Side-chain changes at a modelled interface between a nanobody and RuvC

The target was the crossover junction endodeoxyribonuclease RuvC from Prevotella: MAIKQTVSKQSGETPEKVILSIDGATKTGYAIWRNGAIVKSGTKQLSRKNGKRLNEYRKWLLDTVVEWQVTNIIAEDIYREHNHLMDKTYKALSQIQGVTEMASEETHTESKFINPLTVKRYMINGTTCNRAKDKQRMINRVTALGYNLETPTADDEADAIGIMLYYLDSHDLPITHPKK

The starting binder was a nanobody of 126 residues: QVQLVESGGGLVQAGGSLRLSCAASGRTSGIKHLGWFRQAPGKEREIVGAISKVVGITYYADSVRGRVTISRDYAQNTVYLQMNSLKPEDTAVYYCAAIRTMITPDNLNVPEDAYWGQGTQVTVSS

Here is the predicted structure of the unmutated complex.
Amino acid sequence: MAIKQTVSKQSGETPEKVILSIDGATKTGYAIWRNGAIVKSGTKQLSRKNGKRLNEYRKWLLDTVVEWQVTNIIAEDIYREHNHLMDKTYKALSQIQGVTEMASEETHTESKFINPLTVKRYMINGTTCNRAKDKQRMINRVTALGYNLETPTADDEADAIGIMLYYLDSHDLPITHPKK
Amino acid sequence: QVQLVESGGGLVQAGGSLRLSCAASGRTSGIKHLGWFRQAPGKEREIVGAISKVVGITYYADSVRGRVTISRDYAQNTVYLQMNSLKPEDTAVYYCAAIRTMITPDNLNVPEDAYWGQGTQVTVSS
């Protein structure tokens, strides 16, 4: 399915940038940025069956790109760390990343994959020494900025917001956080 | 262009505390950090610390680590420097800066391309 990407909503010539950030997994976190603010974030629960999971992820991603007229997809990159990533998990995440890359090509969106350690350092000065503590610190930081997560334990949503904030800052794009 | 106005300086006894404020106004596009710097008479300006504009992560120079805290007002546009256990060597003009480059632990230099406030004098008597 080919999806047209060009949208002009202003008197100027430059198309509006709409960014979708993704922490791709069986429970996928996401955030959508438009006009200087994160206007939507949440989680998408996918099937535990591998083929069904990939079909559901692809459908959700394409639908989201069309609904929001997404121009840029920013996703968590896969990395291997000693003592962290099991072979099964690495394979599953690699398959999700492949679907993201295909969707980017199909929809003519720009895509970029960002190292999760870079995002963690940016958001919380985090290390890999205590992953449970780092997840809670990410939730706390995102919540302190004013974002309301769908659940108190929505670490995937928090990570997707973190990916977004890092990308916006590194590319000099504006962001206004929600008021508390 | 961003405008920065510092306040809260003054005279304080050694061991005392002060809280400096920096009110920021105007355009903030391209600003990565808000920082505090100081310049003692006859010395080069040096970093005290910085806070990332977007997410609020803080960085401190070793000379002040543990004695200062940088924070932001969540209503935005104001950055604070809380200084405790002040020493006579902390006597300096303190400047707020809007920094356009990324600050890292390995790069705590005075930025070449920053917007500066007028400064506020802090004097610590022995």

The site combined helical residues of the target, including Tyr122, Met123, Ile124, Arg141, Tyr166, Asp169 and Ser170, with loop residues Asn125, Asp172 to Ile175, and His177. Numbering is sequential along each chain and follows no antibody scheme; all residues named here with numbers above 120 belong to the target, and the rest to the binder. All structures and outcomes were computed, and none was confirmed by experiment.

In the starting model, Lys32 of CDR1 faced the target's Asp169 and Asp172. Val54, Val55 and Ile57 of CDR2 lay against a largely nonpolar surface, and Met102 of CDR3 rested on Tyr122. Each mutant was made from, and compared with, the best design so far, called the working design.

The first mutant combined Ser29 to Leu with Gly30 to Ser in CDR1, and was predicted to bind more tightly. Ser29 had made no lasting contact, whereas leucine reached the target's Pro174, whose nonpolar ring suits an aliphatic partner. Residue 30 only grazed Asp172 before and after. This mutant alone could not separate the two changes, and both entered the working design.

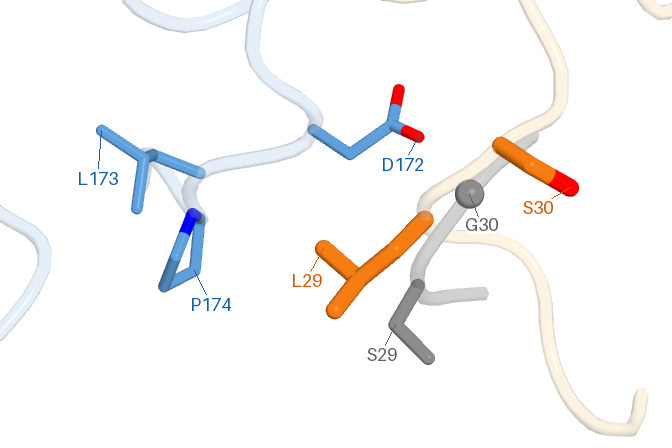
Ser29 to Leu and Gly30 to Ser beside target Asp172, Leu173 and Pro174, with old side chains in gray, new ones in orange and target residues in blue. These views use one predicted model apiece and draw its polar contacts as dashes; some don't hold up in repeat predictions, and the text doesn't count them.

With Lys32 changed to Tyr, the modelled interface deteriorated sharply. The lysine had formed salt bridges with Asp169 and Asp172 and a hydrogen bond to the backbone of Asp169. The mutant could not be placed reliably on the target, plausibly because a neutral ring cannot replace a positive charge between acidic side chains.

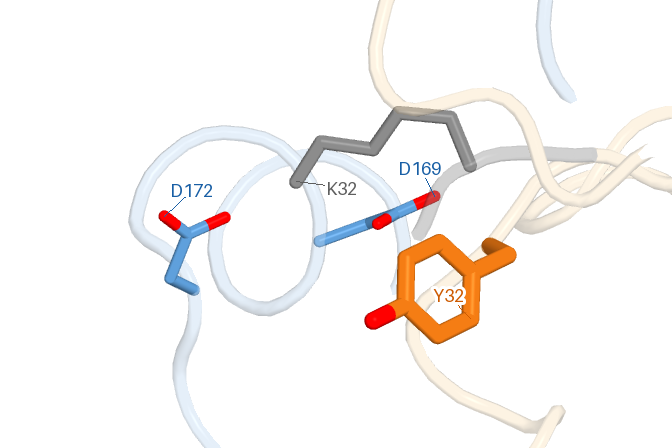
Lys32 to Tyr, laid onto the earlier design's pose, with target Asp169 and Asp172.

Changing Tyr59 to Asp in CDR2 left predicted binding about the same. The tyrosine had lain against Asn125 and hydrogen bonded to it, while the shorter aspartate made no stable contact. That interaction therefore seemed to contribute little, although Tyr59 stayed in the working design.

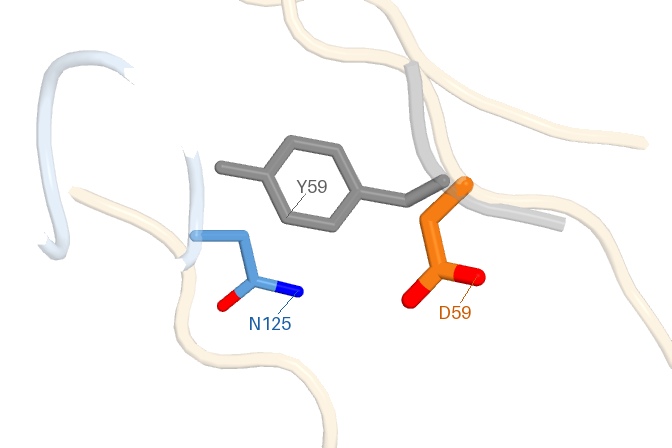
Tyr59 to Asp near target Asn125.

The Leu29 to Asp mutant was predicted to bind much more weakly. Packing on Pro174 gave way to a glancing contact with Asp172. The change probably cost twice, removing nonpolar surface and bringing a negative charge close to an acidic target residue.

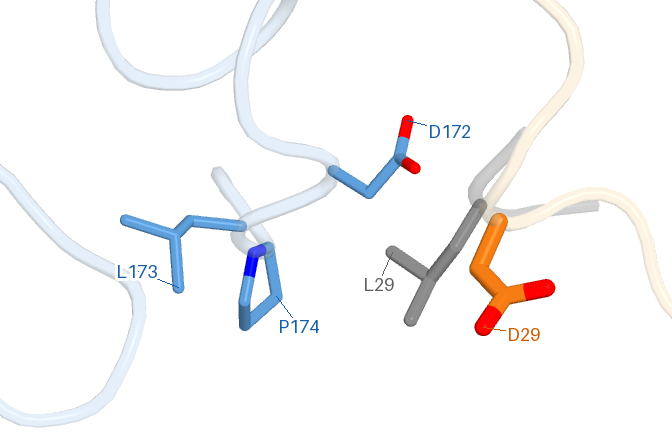
Leu29 to Asp with target Asp172, Leu173 and Pro174.

Leu29 to Val made no appreciable difference to the modelled interface. Valine kept the contact with Pro174 and also lay against Asp172 and Leu173, while the backbone of Val55 gained a hydrogen bond to Arg141. Nonpolar character apparently mattered more here than exact size. Leucine was retained.

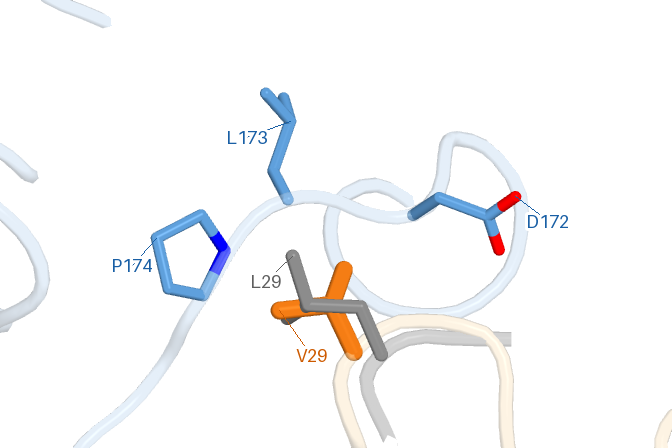
Leu29 to Val with target Asp172, Leu173 and Pro174.

When Leu29 to Ser was paired with Met102 to Asp, the modelled interface deteriorated. Serine lost Pro174 and only brushed Asp172, and aspartate gave up the methionine's contact with Tyr122. Each change replaced nonpolar packing with a short polar group, so either or both could have been responsible.

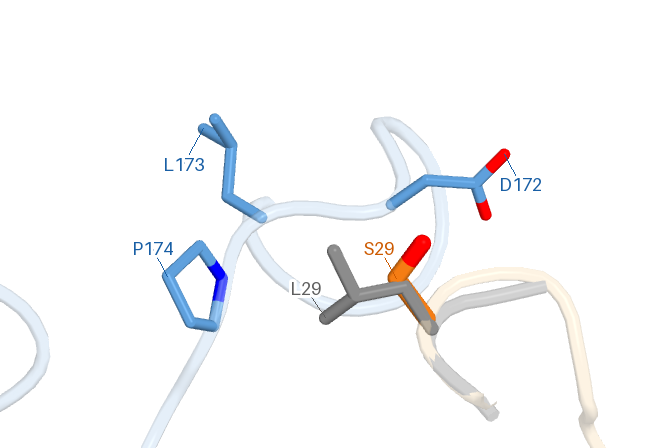
Leu29 to Ser with target Asp172, Leu173 and Pro174.

Reverting Ser30 to Gly left predicted binding essentially unchanged. Neither residue did more than graze Asp172. Because this mutant kept Leu29, it indicated that the leucine accounted for the gain in the first mutant. The working design kept Ser30.

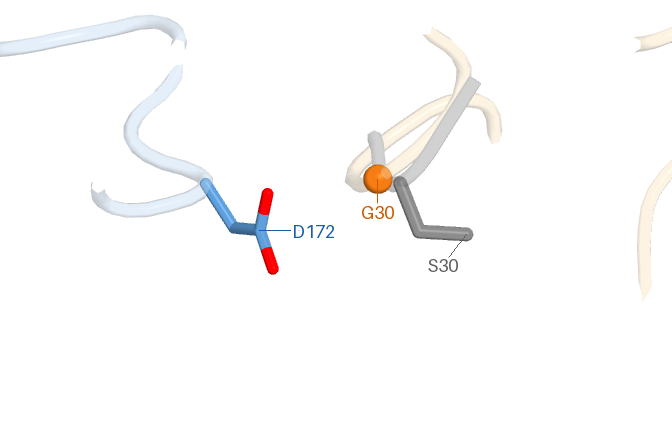
Ser30 to Gly beside target Asp172.

Val54 to Phe, in CDR2, gave a mutant predicted to bind far more weakly. Valine had nestled against Leu165, Asp169 and Ile175, with its backbone hydrogen bonded to His177. Phenylalanine preserved most of this but exchanged Leu165 for Leu168, suggesting that the ring was too bulky to sit where valine had.

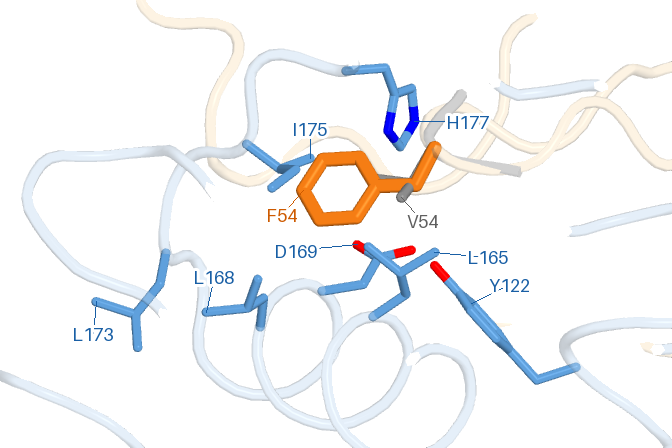
Val54 to Phe among target Tyr122, Leu165, Leu168, Asp169, Leu173, Ile175 and His177.

After Thr104 was changed to Asp in CDR3, the modelled interface was about as good as before. Threonine had no persistent partner, and aspartate approached Arg121 only marginally, forming no salt bridge despite the opposite charges. New packing of Pro105 on Arg121 and of Leu29 on Asp172 brought no evident benefit, and the change was not kept.

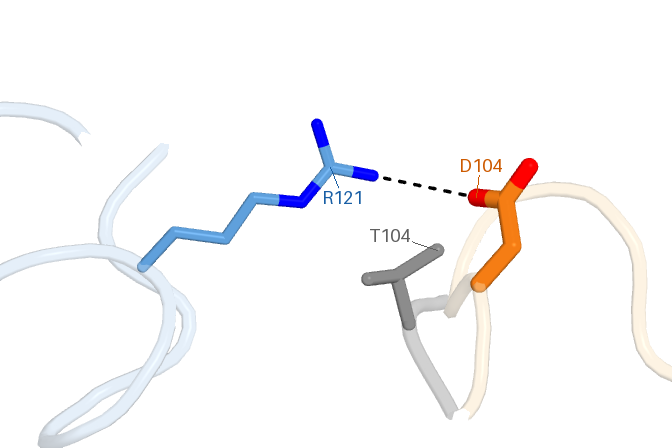
Thr104 to Asp near target Arg121.

A mutant carrying Val54 to Ile and Gly56 to Val was predicted to bind much more weakly. No reliable placement was found, so there was nothing to compare with the packing of Val54 or the faint contact of Gly56 with Arg141. Isoleucine may have crowded the site, or the loop may have needed glycine's backbone freedom; the paired changes left this open.

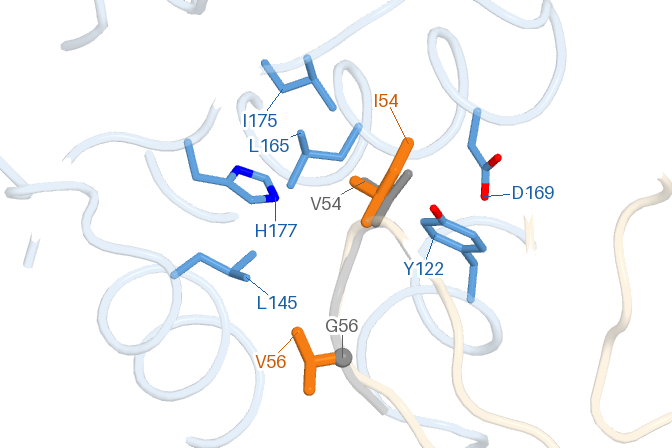
Val54 to Ile and Gly56 to Val with target Tyr122, Leu145, Leu165, Asp169, Ile175 and His177.

Predicted binding held steady when Met102 was changed to Tyr. Like methionine, tyrosine lay against the target's Tyr122 and found no further partner. The position evidently had room for an aromatic ring, but methionine remained in the working design.

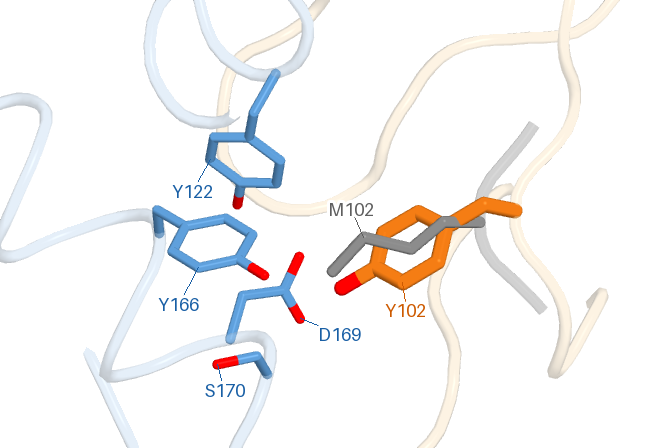
Met102 to Tyr with target Tyr122, Tyr166, Asp169 and Ser170.

With Lys53 changed to Arg in CDR2, the modelled interface improved. Lysine had made no lasting contact, but arginine formed a salt bridge with Asp169, already a partner of Lys32. Since the charge was the same, the gain probably came from the reach and broad hydrogen-bonding end of arginine. Arg53 joined Leu29 and Ser30 in the working design.

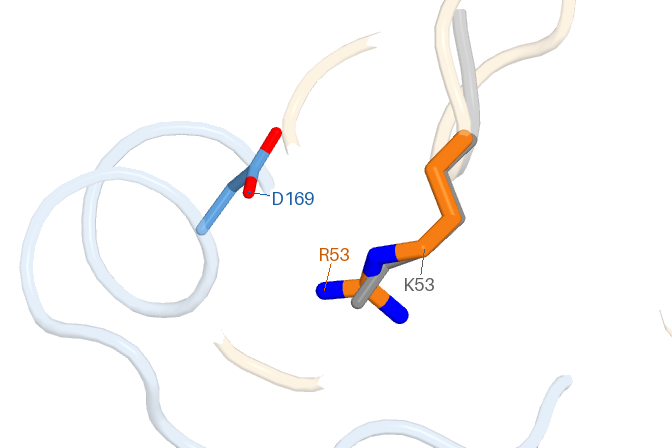
Lys53 to Arg beside target Asp169.

Lys32 to Asn together with Ile57 to Leu produced a large drop in predicted binding. Asparagine kept none of the lysine's bonds to Asp169 and Asp172, and residue 57 moved from Met123 and Ile124 towards Arg141, retaining Asn125. The binder shifted, and Leu29 and Arg53 lost their partners. New contacts of His33 with Asp169, Arg100 with Asp172 and Met102 with Tyr166 did not compensate. Loss of Lys32 was a likely cause, though Leu57 was never tested alone.

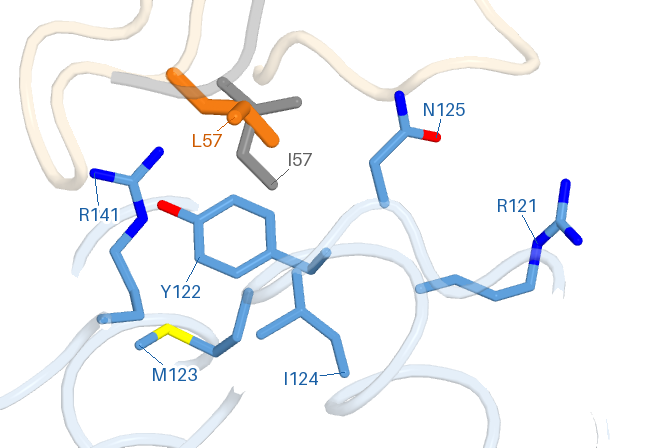
Ile57 to Leu with target Arg121, Tyr122, Met123, Ile124, Asn125 and Arg141.

Lys32 to Tyr was tried again, now alongside Arg53, and the modelled interface again deteriorated severely. Without the lysine's bonds to Asp169 and Asp172, no dependable binding arrangement emerged. The positive charge of Arg53 apparently could not stand in for that of Lys32.

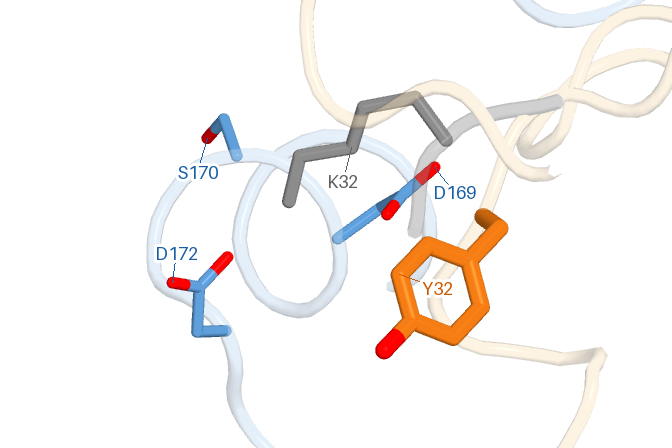
Lys32 to Tyr, laid onto the earlier design's pose, with target Asp169, Ser170 and Asp172.

The Val54 to Leu mutant was predicted to bind more weakly. Leucine kept the packing on Asp169 and Ile175 and the backbone bond to His177, but lost Leu165, as phenylalanine had. Neighbouring Val55 gained contacts with Arg141 and Leu145 without making up the loss. Even a modest enlargement seemed to disturb the fit.

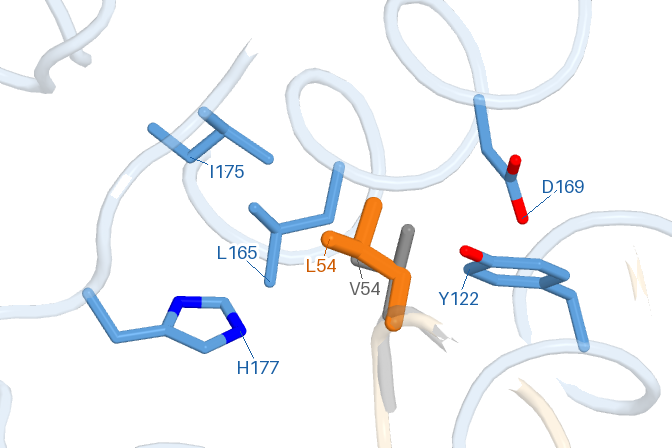
Val54 to Leu among target Tyr122, Leu165, Asp169, Ile175 and His177.

Met102 to Phe gave a mutant predicted to bind much more tightly. Where methionine had touched only Tyr122, the ring also packed against Tyr166, Asp169 and Ser170. Elsewhere, Lys32 packed against Asp169, framework residue Tyr74 gained a hydrogen bond to the backbone of Ile175, and Ile57 lost Asn125. The flat ring probably filled the space between the target's tyrosines. Tyrosine at 102 had given no such gain, perhaps because its hydroxyl was hard to bury, although it had been tested before Arg53 was present. Phe102 was carried forward.

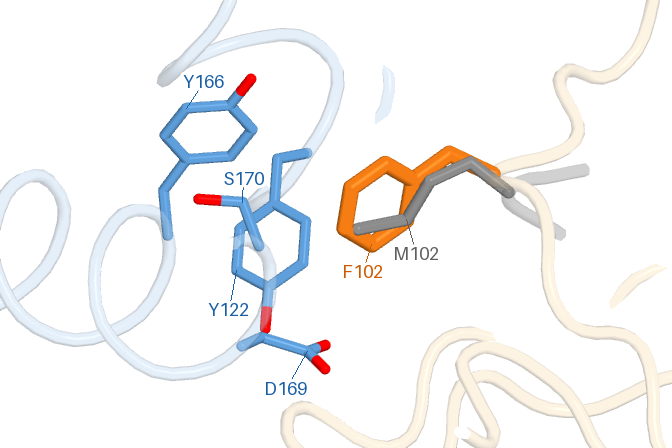
Met102 to Phe with target Tyr122, Tyr166, Asp169 and Ser170.

When Ser30 was changed to Asn, the modelled interface deteriorated markedly. Both residues merely skimmed Asp172, so the local contacts did not explain the result. Tyr74, however, lost its hydrogen bond to Ile175 and its packing on His177, suggesting that the larger side chain acted indirectly, by unsettling this framework contact.

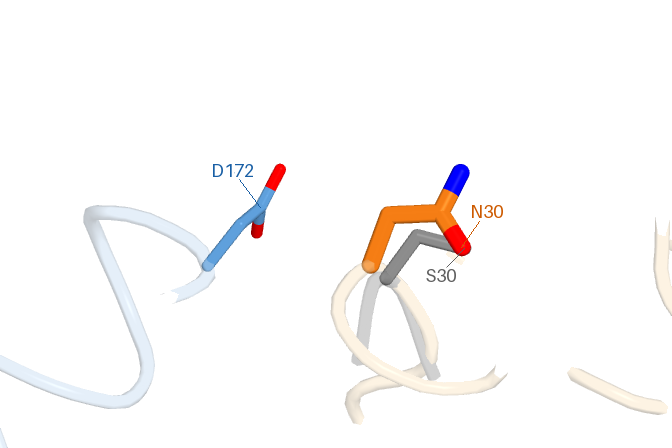
Ser30 to Asn beside target Asp172.

Combining Ser30 to Thr with Tyr59 to Arg yielded a mutant predicted to bind far more weakly. Threonine, like serine, hardly met Asp172, and arginine traded the tyrosine's contacts with Asn125 for a hydrogen bond to the backbone of Arg121. Pro105 lost its packing on Asn125, and Tyr74 again left His177. The parallel with Asn30 cast suspicion on threonine, but neither change was isolated.

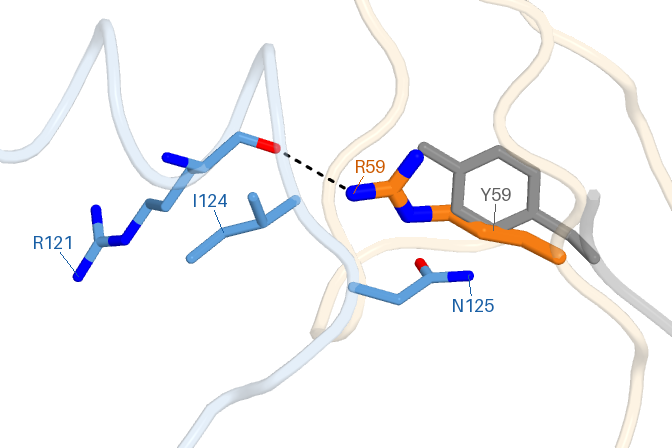
Tyr59 to Arg with target Arg121, Ile124 and Asn125.

The best design overall carried Leu29, Ser30, Arg53 and Phe102. It was modelled with confidence and predicted to bind much more tightly than the starting nanobody.

Its sequence was: QVQLVESGGGLVQAGGSLRLSCAASGRTLSIKHLGWFRQAPGKEREIVGAISRVVGITYYADSVRGRVTISRDYAQNTVYLQMNSLKPEDTAVYYCAAIRTFITPDNLNVPEDAYWGQGTQVTVSS

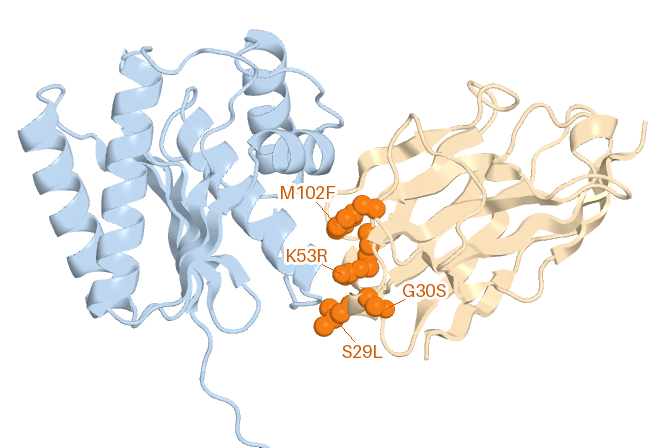
The final complex, with the target in pale blue, the binder in pale orange and side chains that differ from the start as orange spheres.

Taken together, the predictions favored a binder that met the target's Asp169 and Asp172 with positive charge, from lysine at 32 and arginine at 53, and surrounded this with well-fitted nonpolar groups. They favored phenylalanine at 102 against Tyr122 and Tyr166, leucine or valine at 29 against Pro174, and the compact valine at 54 against Asp169 and Ile175. Val55 and Ile57 covered the stretch from Tyr122 to Ile124, and Tyr74 lay along Ile175 and His177, but none was tested alone. Positions 59 and 104 each tolerated aspartate and seemed less important. The predictions argued against removing the charge at 32, placing an acid at 29, enlarging residue 54, or going beyond serine or glycine in size at 30.